Minibinder design against a eukaryotic Brix domain-containing protein

The starting design is an 89-residue minibinder that lays its first two helices along a helix of the target, a Brix domain-containing protein. All structures and outcomes here are computed predictions that no experiment has checked.

Target: MAKRKERDDDADDAPRESARLRPSIVKDKTKRSELMAKLRREKTKEKKKRIKERNKAEEEAIALGEELLQDEEADEFAAHFNRVQTPRVLITTCPHPHKVVYPFIGELLCVIPDAIYYRRAGYPLKKIVEYATNGDFTAMIVIHENRNRINGMLIISLPEGPTAHFRVSSVVLGKKIKGHGRPTHHKPELILNNFDTRLGHRLGRMIASLFPQDPQFRGRRSVTFHNQRDFIFFRHHRFIQECGPRFTLKLMSIQKGTFDTKHGEFEWIRKASLGNGRKQFYL

Starting design: MKELKTPFLDLFRALIALAKKDKRFRRIFLEVILFILKYNKRISDINIRLFEEDGKYYLAVQFYDNGKTIYRELQSDEVKEVYEKIKSR

Co-folded model of the target and the binder:
């Protein structure tokens, strides 16, 4: 039993029972001394036990924290980042789009190295999702157009989601950009700016999973998703020359699963305009 | 009030690293873990904040649960040291 003097600094906590224990009923000095020694030994054992239990809990917390961090990185995109899976992207459209979508998709096919176009042909989206899944595609992109304006984009991770829905605006085709560059066949470097929040991290992993993780820097190509407040600005460059396209994305929702307008469960949904919901929305 | 703007996973990694190197920080990390377990949340759903207010240093853990903000804070000399170590990186 450790001497009580080295523990007197915590005397404010509770009265020390051993210090208040009076062996006055024991008149044999030897028995009284033996009783006090026994009480001191038991107190020391109890303190050592509590310290060991605390130290064990603290070590277990560290190990659990490392496990939780690993589990966080073991999401739907882990196969990509662990190099077990390479991106294969299928790009399609809303049903019966106007011709404006095709030049835009053509430019997206130049941006995403392993993307192919698949004609919608009136098929319901669920059928194309089944086709893409059976064909070992890793993602789908669905371009929505209305009244000759490209206004929407779905990014659907395969086989099991999630699905992000974006509003698209400010589309400028690369061929319309004065002095535009022509990209080479080299795989681009992907640049994700300001995806540091919880929602931004999840979205950034989804976007990154569309691109191979072996950029060929000799090509000097960069594909940039620049997140600023509520908007994601897309750019594509070869060195300092802009290649295009230009467009702006605004995240409207993230849904669990590949796509379901009726029964889909949302991970996140934009409830309000930028006013009241702004504090809760970070990319 | 002065709050550190550290990305959410980087802060969690830093807390683990500090706790592994120095036993003084292990109790702080244990409290964070116990709070996460109590509410069965992923670490990405938790907002961990480090801030100074009126000369005191706080580590706060917060998240949204059923539309309510759940909040807990820790204040100690060890939290001050955590704040200073994170700030200097």
């Amino acid at each position: 039993m450790a001497k009580r003097k080295e523990r007197d600094d915590d005397a404010d906590d509770a009265p020390r029972e051993s210090a208040r224990l009076r062996p006055s009923i024991v008149k044999d000095k030897t028995k009284r001394s033996e009783l006090m020694a026994k009480l001191r030994r038991e107190k020391t054992k109890e303190k050592k036990k509590r310290i060991k239990e605390r130290n064990k809990a603290e070590e277990e917390a560290i190990a659990l924290g490392e496990e939780l961090l690993q589990d966080e990185e073991a999401d739907e995109f882990a196969a990509h980042f662990n190099r077990v899976q390479t991106p294969r992207v299928l790009i399609t459209t809303c049903p019966h789009p106007h011709k404006v979508v095709y030049p835009f998709i053509g430019e997206l096919l130049c941006v995403i190295p392993d993307a192919i176009y698949y004609r919608r042909a009136g098929y319901p989206l669920k059928k194309i999702v089944e086709y893409a899944t059976n064909g070992d595609f890793t993602a789908m992109i669905v371009i929505h157009e209305n009244r000759n304006r490209i206004n929407g984009m779905l990014i659907i991770s395969l086989p099991e989601g999630p699905t992000a829905h974006f509003r698209v605006s400010s589309v400028v085709l690369g061929k319309k950009i004065k002095g535009h560059g022509r990209p080479t066949h080299h795989k681009p470097e992907l640049i994700l700016n300001n995806f540091d929040t919880r929602l931004g991290h999840r979205l950034g992993r989804m976007i990154a999973s569309l691109f191979p993780q072996d950029p060929q820097f000799r090509g000097r190509r960069s594909v940039t998703f620049h997140n600023q407040r509520d908007f994601i600005f897309f750019r594509h460059h070869r060195f300092i020359q802009e290649c295009g396209p230009r467009f702006t994305l605004k995240l409207m929702s993230i849904q669990k699963g590949t796509f379901d307008t009726k029964h889909g469960e949302f991970e996140w949904i934009r409830k309000a305009s930028l006013g009241n919901g702004r504090k809760q929305f970070y990319l | 009030m002065k709050e550190l703007k550290t990305p959410f996973l980087d802060l969690f990694r830093a807390l683990i690293a500090l706790a592994k190197k120095d036993k003084r920080f292990r109790r702080i990390f244990l409290e964070v873990i116990l709070f996460i377990l109590k509410y069965n949340k992923r670490i990405s759903d938790i907002n961990i904040r480090l801030f100074e207010e009126d000369g005191k240093y706080y580590l706060a853990v917060q998240f949204y649960d059923n539309g309510k903000t759940i909040y807990r804070e820790l204040q100690s000399d060890e939290v001050k040291e955590v704040y200073e170590k994170i700030k200097s990186r």

The binder's Phe12, Ile16, Phe29, Leu30 and Ile33 cover the target helix around Ala61 and Gly65, while its Arg13, Lys20 and Arg42 pair with target glutamates. Each step changes the template, meaning the best design so far. Changed residues are always the binder's, and their contact partners the target's.

1. L9I/R13V alters the first helix, where Leu9 rests on Glu72 and His201, and Arg13 lies across Leu69 and forms a salt bridge with Glu73. The pair is predicted to compromise binding, and the template stays. The variant cannot be placed reliably. Valine cannot replace the salt bridge, and both new β-branched residues may suit the helix less well.

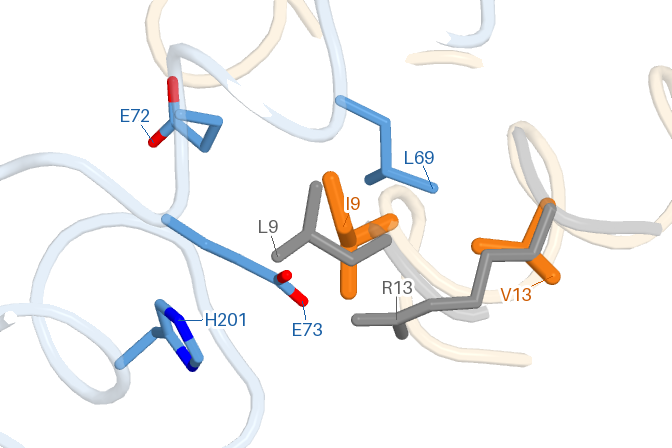
L9I/R13V overlaid on the template pose near target Leu69, Glu72, Glu73 and His201, with old side chains gray, new ones orange and target residues blue. Each close-up shows one of several predicted models, with close polar atoms joined by dashes; the text counts only contacts that most of the models share.

2. R13Y/A19E replaces the same arginine and Ala19, which sits against Ile62. The modelled binder holds on far more loosely than the template. Its position is uncertain, but trading a positive charge for a negative one plausibly suits this glutamate-rich helix poorly.

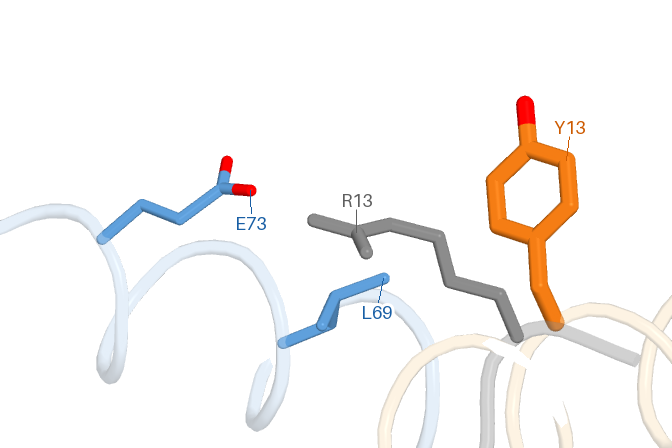
R13Y overlaid on the template pose beside target Leu69 and Glu73.

3. F29L/I33L/R42M changes two second-helix residues and a loop residue. Phe29 covers Ala61, Ile62 and Gly65, Ile33 meets Ala61 and Leu64, and Arg42 pairs with Glu72. The variant is expected to bind more loosely and is dropped. With no dependable pose, altered packing and lost charge cannot be told apart as causes.

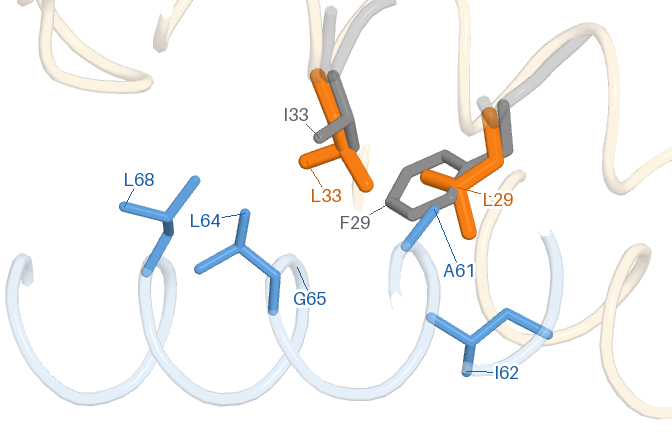
F29L and I33L overlaid on the template pose near target Ala61, Ile62, Leu64, Gly65 and Leu68.

4. I16A/R27L replaces Ile16, which lies over Gly65 and Glu66, and Arg27, which only grazes Glu58. Predicted binding suffers, so neither is kept. No clear pose emerges, though alanine may be too short to fill the space above the target's glycine.

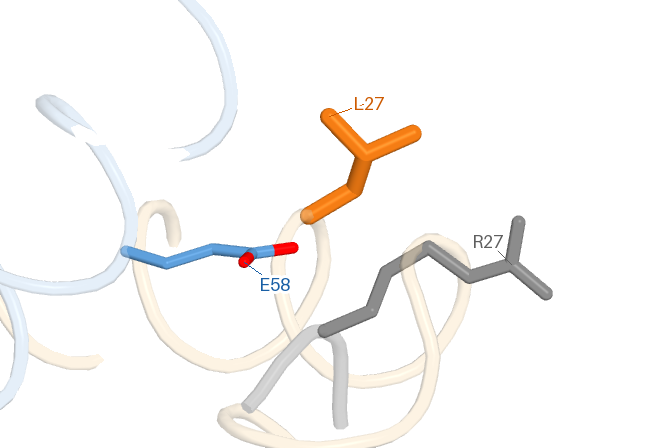
R27L overlaid on the template pose beside target Glu58.

5. R13N/I33L revisits the contacts of Arg13 with Leu69 and Glu73, and of Ile33 with Ala61 and Leu64. The modelled hold is looser than the template's, and the placement is unresolved. Like valine and tyrosine, asparagine has no charge to offer Glu73, although Leu33 could also be responsible.

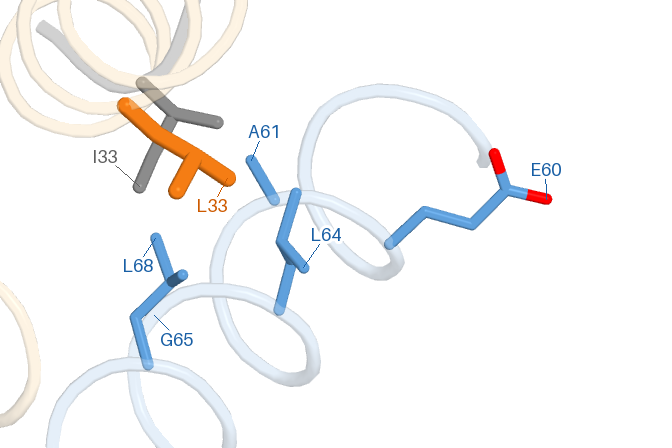
I33L overlaid on the template pose near target Glu60, Ala61, Leu64, Gly65 and Leu68.

6. F12E/A19G changes the first-helix residues facing Gly65 and Ile62, respectively. The binder is expected to bind much more loosely, and the template stands. The geometry is uncertain, but glutamate probably puts a charge where a ring covers the target backbone, and glycine tends to destabilize helices.

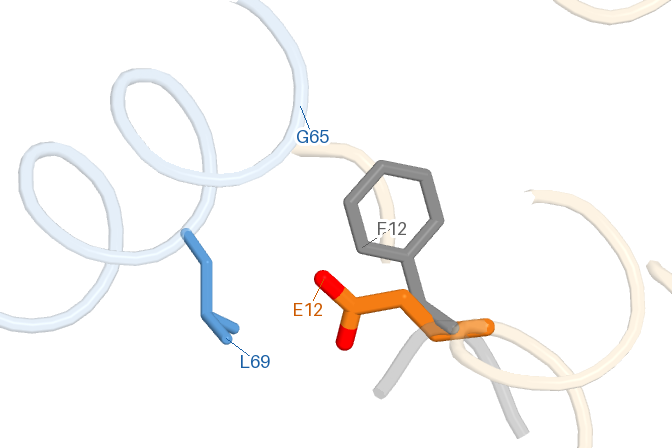
F12E overlaid on the template pose near target Gly65 and Leu69.

7. P7N/R26W replaces loop residue Pro7, against Asp196, and second-helix Arg26, against Glu58 and Ile62. This is predicted to weaken binding and is set aside. The variant finds no definite position. Losing proline's rigidity, or a positive charge beside Glu58, could account for it.

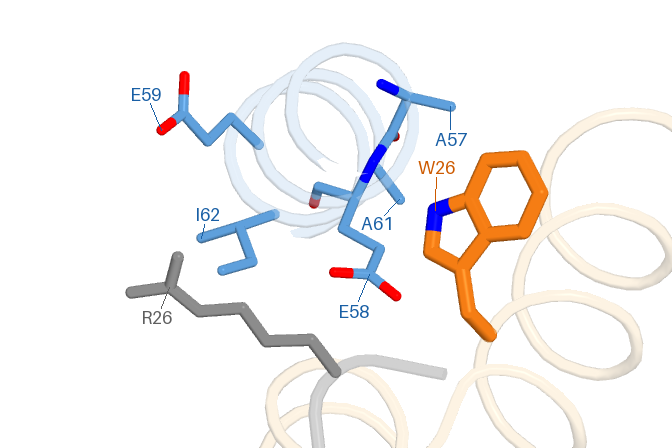
R26W overlaid on the template pose beside target Ala57 through Ile62.

8. K20M/R26V/I43V changes Arg26 again, along with Lys20, which touches Ile62 and pairs with Glu66, and loop residue Ile43, which contacts Leu68, Leu69 and Glu72. The computed hold is far looser than the template's, with no trustworthy pose. Removing positive charges while shortening a nonpolar contact probably costs too much together.

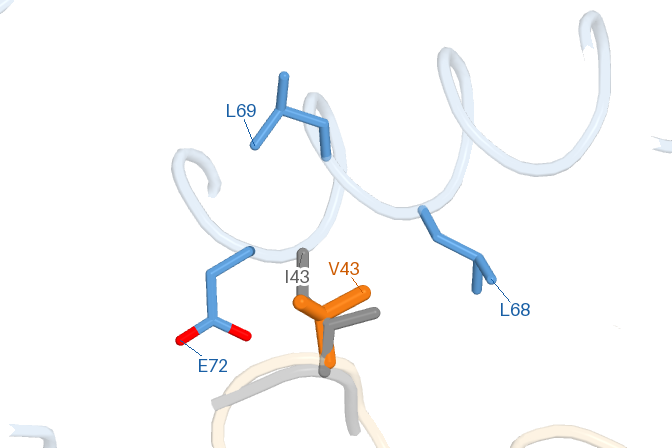
I43V overlaid on the template pose near target Leu68, Leu69 and Glu72.

9. L9F/L37Y puts rings in place of Leu9, against Glu72 and His201, and second-helix Leu37, against Leu64. The variant is expected to bind more tightly and becomes the template. The binder shifts, and Phe9 settles among Leu69, Glu72, Glu73, Ala78, Phe81 and Asn82. The backbone at binder positions 8 and 9 hydrogen-bonds to Asn82, and Pro7 reaches Val84, while Arg42 loses its salt bridge. Tyr37 simply stays on Leu64, so the filled pocket is the likelier cause, though neither change is tested alone.

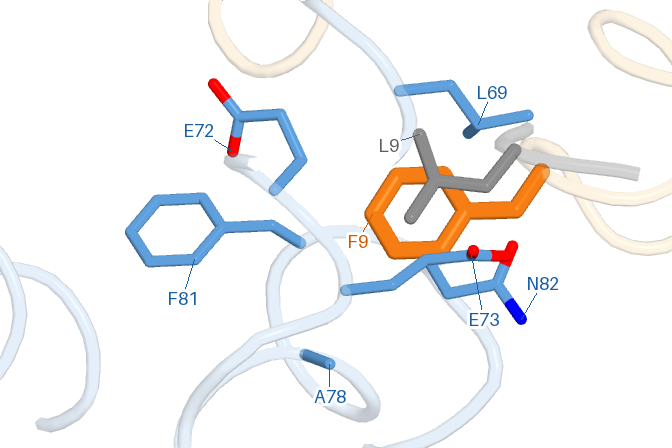
L9F among target Leu69, Glu72, Glu73, Ala78, Phe81 and Asn82, with the old binder overlaid on the new pose.

10. P7F/F9L/I33V changes Pro7 on Val84, Phe9 in its pocket and Ile33 on Ala61. The set is predicted to compromise binding and is not kept. The pose moves again: Leu9 retains only Glu72, Phe7 finds no lasting partner, Val33 meets Leu64, and the binder's Phe8 loses its hydrogen bonds to Asn82. This suggests that a ring at position 9 anchors this end of the binder.

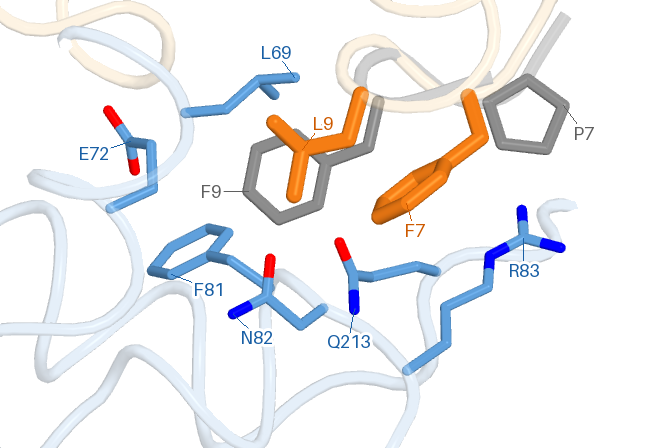
P7F and F9L near target Leu69, Glu72, Phe81, Asn82, Arg83 and Gln213, with the old binder overlaid on the new pose.

11. F12H/L30D/E31F replaces Phe12, now on Gly65 and Leu69, Leu30, on Ala57, Glu58 and Ala61, and its neighbor Glu31, which has no regular partner. The modelled binder holds on far more loosely than the template and cannot be placed with confidence. Polar groups at positions 12 and 30 probably disrupt nonpolar packing, and Asp30 may also repel Glu58.

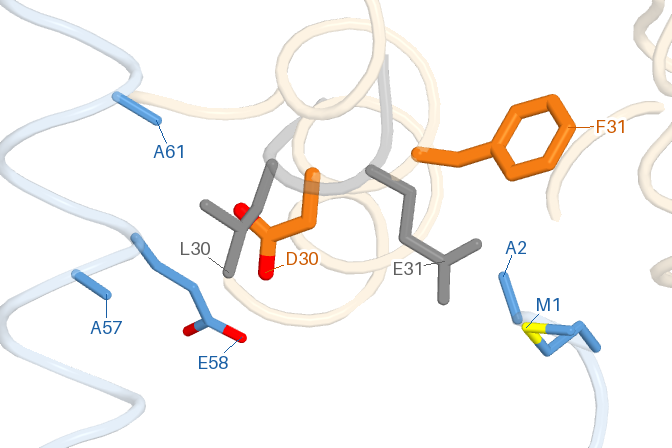
L30D and E31F overlaid on the template pose near target Ala57, Glu58 and Ala61.

12. F9Y/F29M/I33D changes the pocket ring, Phe29 on Ala61, Ile62 and Gly65, and Ile33 on Ala61. The variant is expected to bind more tightly, and all three changes are carried forward. Tyr9 keeps the pocket contacts, Met29 touches only Ala61, and Asp33 meets Ala61 and Leu64. Elsewhere, the binder's Arg27 gains a salt bridge to Glu58 and its Ile36 reaches Leu68. These additions may help, but the contacts do not explain why aspartate is tolerated beside nonpolar residues.

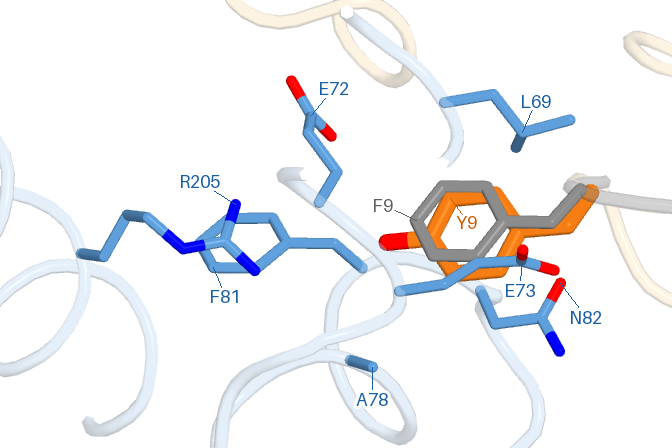
F9Y among target Leu69, Glu72, Glu73, Ala78, Phe81, Asn82 and Arg205.

13. F12Y/N47Q changes Phe12, on Gly65 and Leu69, and first-strand Asn47, which hydrogen-bonds to Arg83. The pair is predicted to be neutral, so the template stays. Tyr12 preserves the packing, suggesting that a large ring is what matters here. Gln47 only brushes Arg83, a loss perhaps offset by new contacts from binder Ser44 to Gln213 and binder Tyr64 to Phe217.

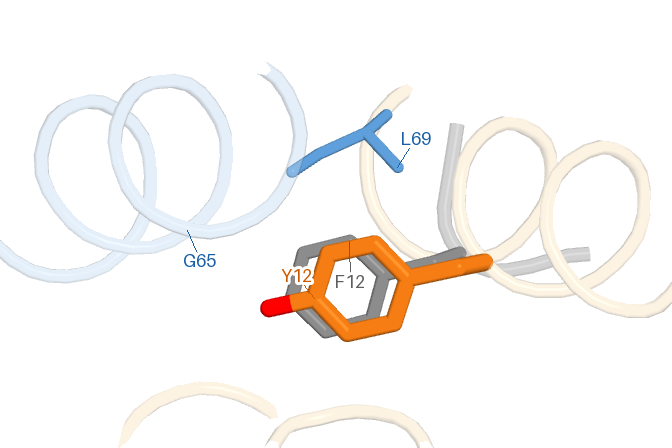
F12Y against target Gly65 and Leu69.

14. I16V/L30F shrinks Ile16, on Glu66, and enlarges Leu30, on Ala57 and Ala61. The computed hold is far looser than the template's, and the pose is unreliable. Valine, like alanine, may leave a gap, while phenylalanine may crowd the closely packed helices.

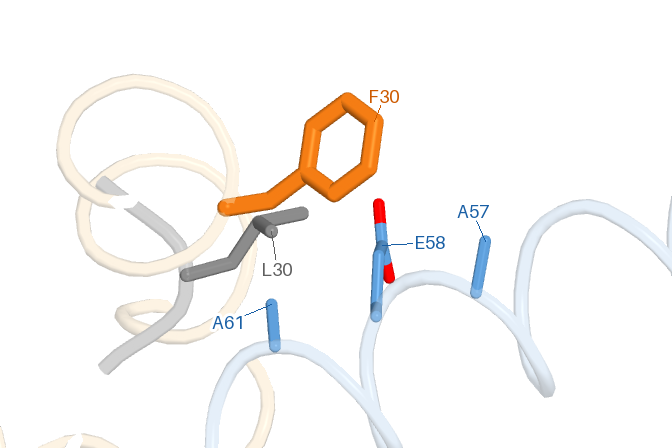
L30F near target Ala57, Glu58 and Ala61.

15. K23E/Y83W replaces second-helix Lys23, which grazes Asn55, and third-helix Tyr83, which makes no consistent target contact. The variant is expected to bind more tightly and becomes the template. Glu23 only skims Arg54 and Glu58, and Trp83 stays off the interface. However, binder Tyr9 gains a hydrogen bond to the Ala78 backbone, Arg26 pairs with Glu58, and Ile16 returns to Gly65. The benefit seems indirect, and its source is unclear.

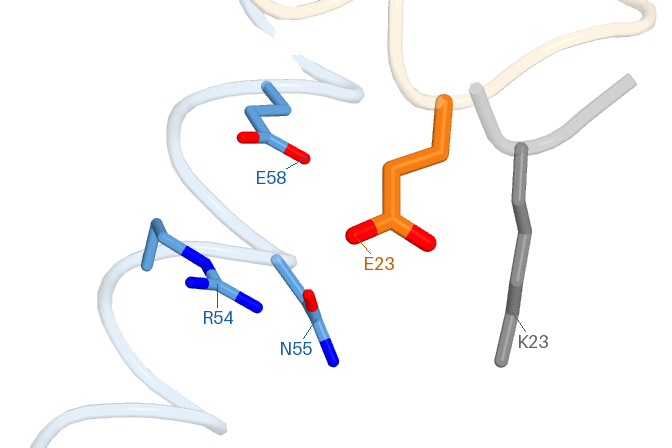
K23E near target Arg54, Asn55 and Glu58.

16. I43E/D65N changes Ile43, which sits on Glu72 and Phe81 with its backbone hydrogen-bonded to Arg83, and second-strand Asp65, which just reaches Glu189. The pair is predicted to compromise binding severely and is dropped. No firm pose results, but Glu43 would put a negative charge beside Glu72 and remove nonpolar contact with Phe81.

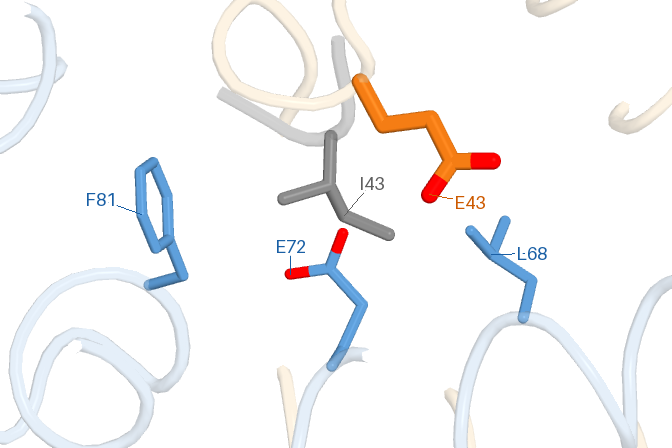
I43E overlaid on the template pose near target Leu68, Glu72 and Phe81.

The best design overall comes from step 15 and carries L9Y/K23E/F29M/I33D/L37Y/Y83W. It is predicted to bind far better than the start, with a confidently modelled interface.

Final design: MKELKTPFYDLFRALIALAKKDERFRRIMLEVDLFIYKYNKRISDINIRLFEEDGKYYLAVQFYDNGKTIYRELQSDEVKEVWEKIKSR

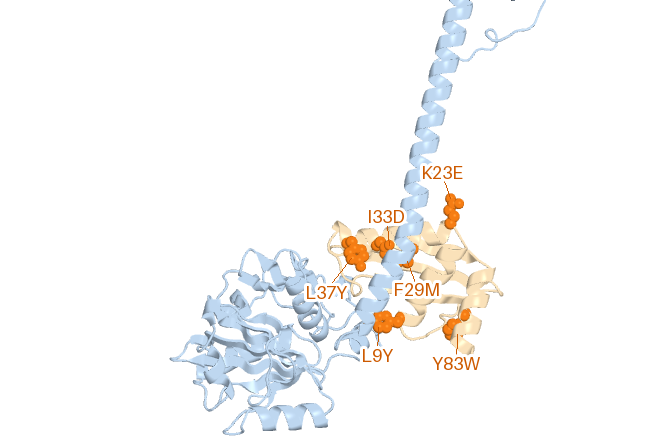
The final complex, with the target pale blue, the binder pale orange and side chains that differ from the start as orange spheres.

For this target, the predictions favor an aromatic residue at binder position 9, filling the pocket lined by target Leu69, Ala78 and Phe81, with the nearby binder backbone hydrogen-bonded to target Asn82. Along the target helix, they favor phenylalanine or tyrosine at binder position 12, isoleucine at 16, alanine at 19 and leucine at 30, with isoleucine at 43 against target Phe81. The binder's Arg13, Lys20 and Arg26 supply positive partners for target Glu73, Glu66 and Glu58. Positions 29 and 33 accept methionine and aspartate, at least alongside Tyr9.

Because every variant combines changes, the cautions are inferences. The predictions argue against removing those positive charges, shrinking positions 9, 16 or 43, enlarging position 30, or placing acidic side chains at 12, 19, 30 or 43.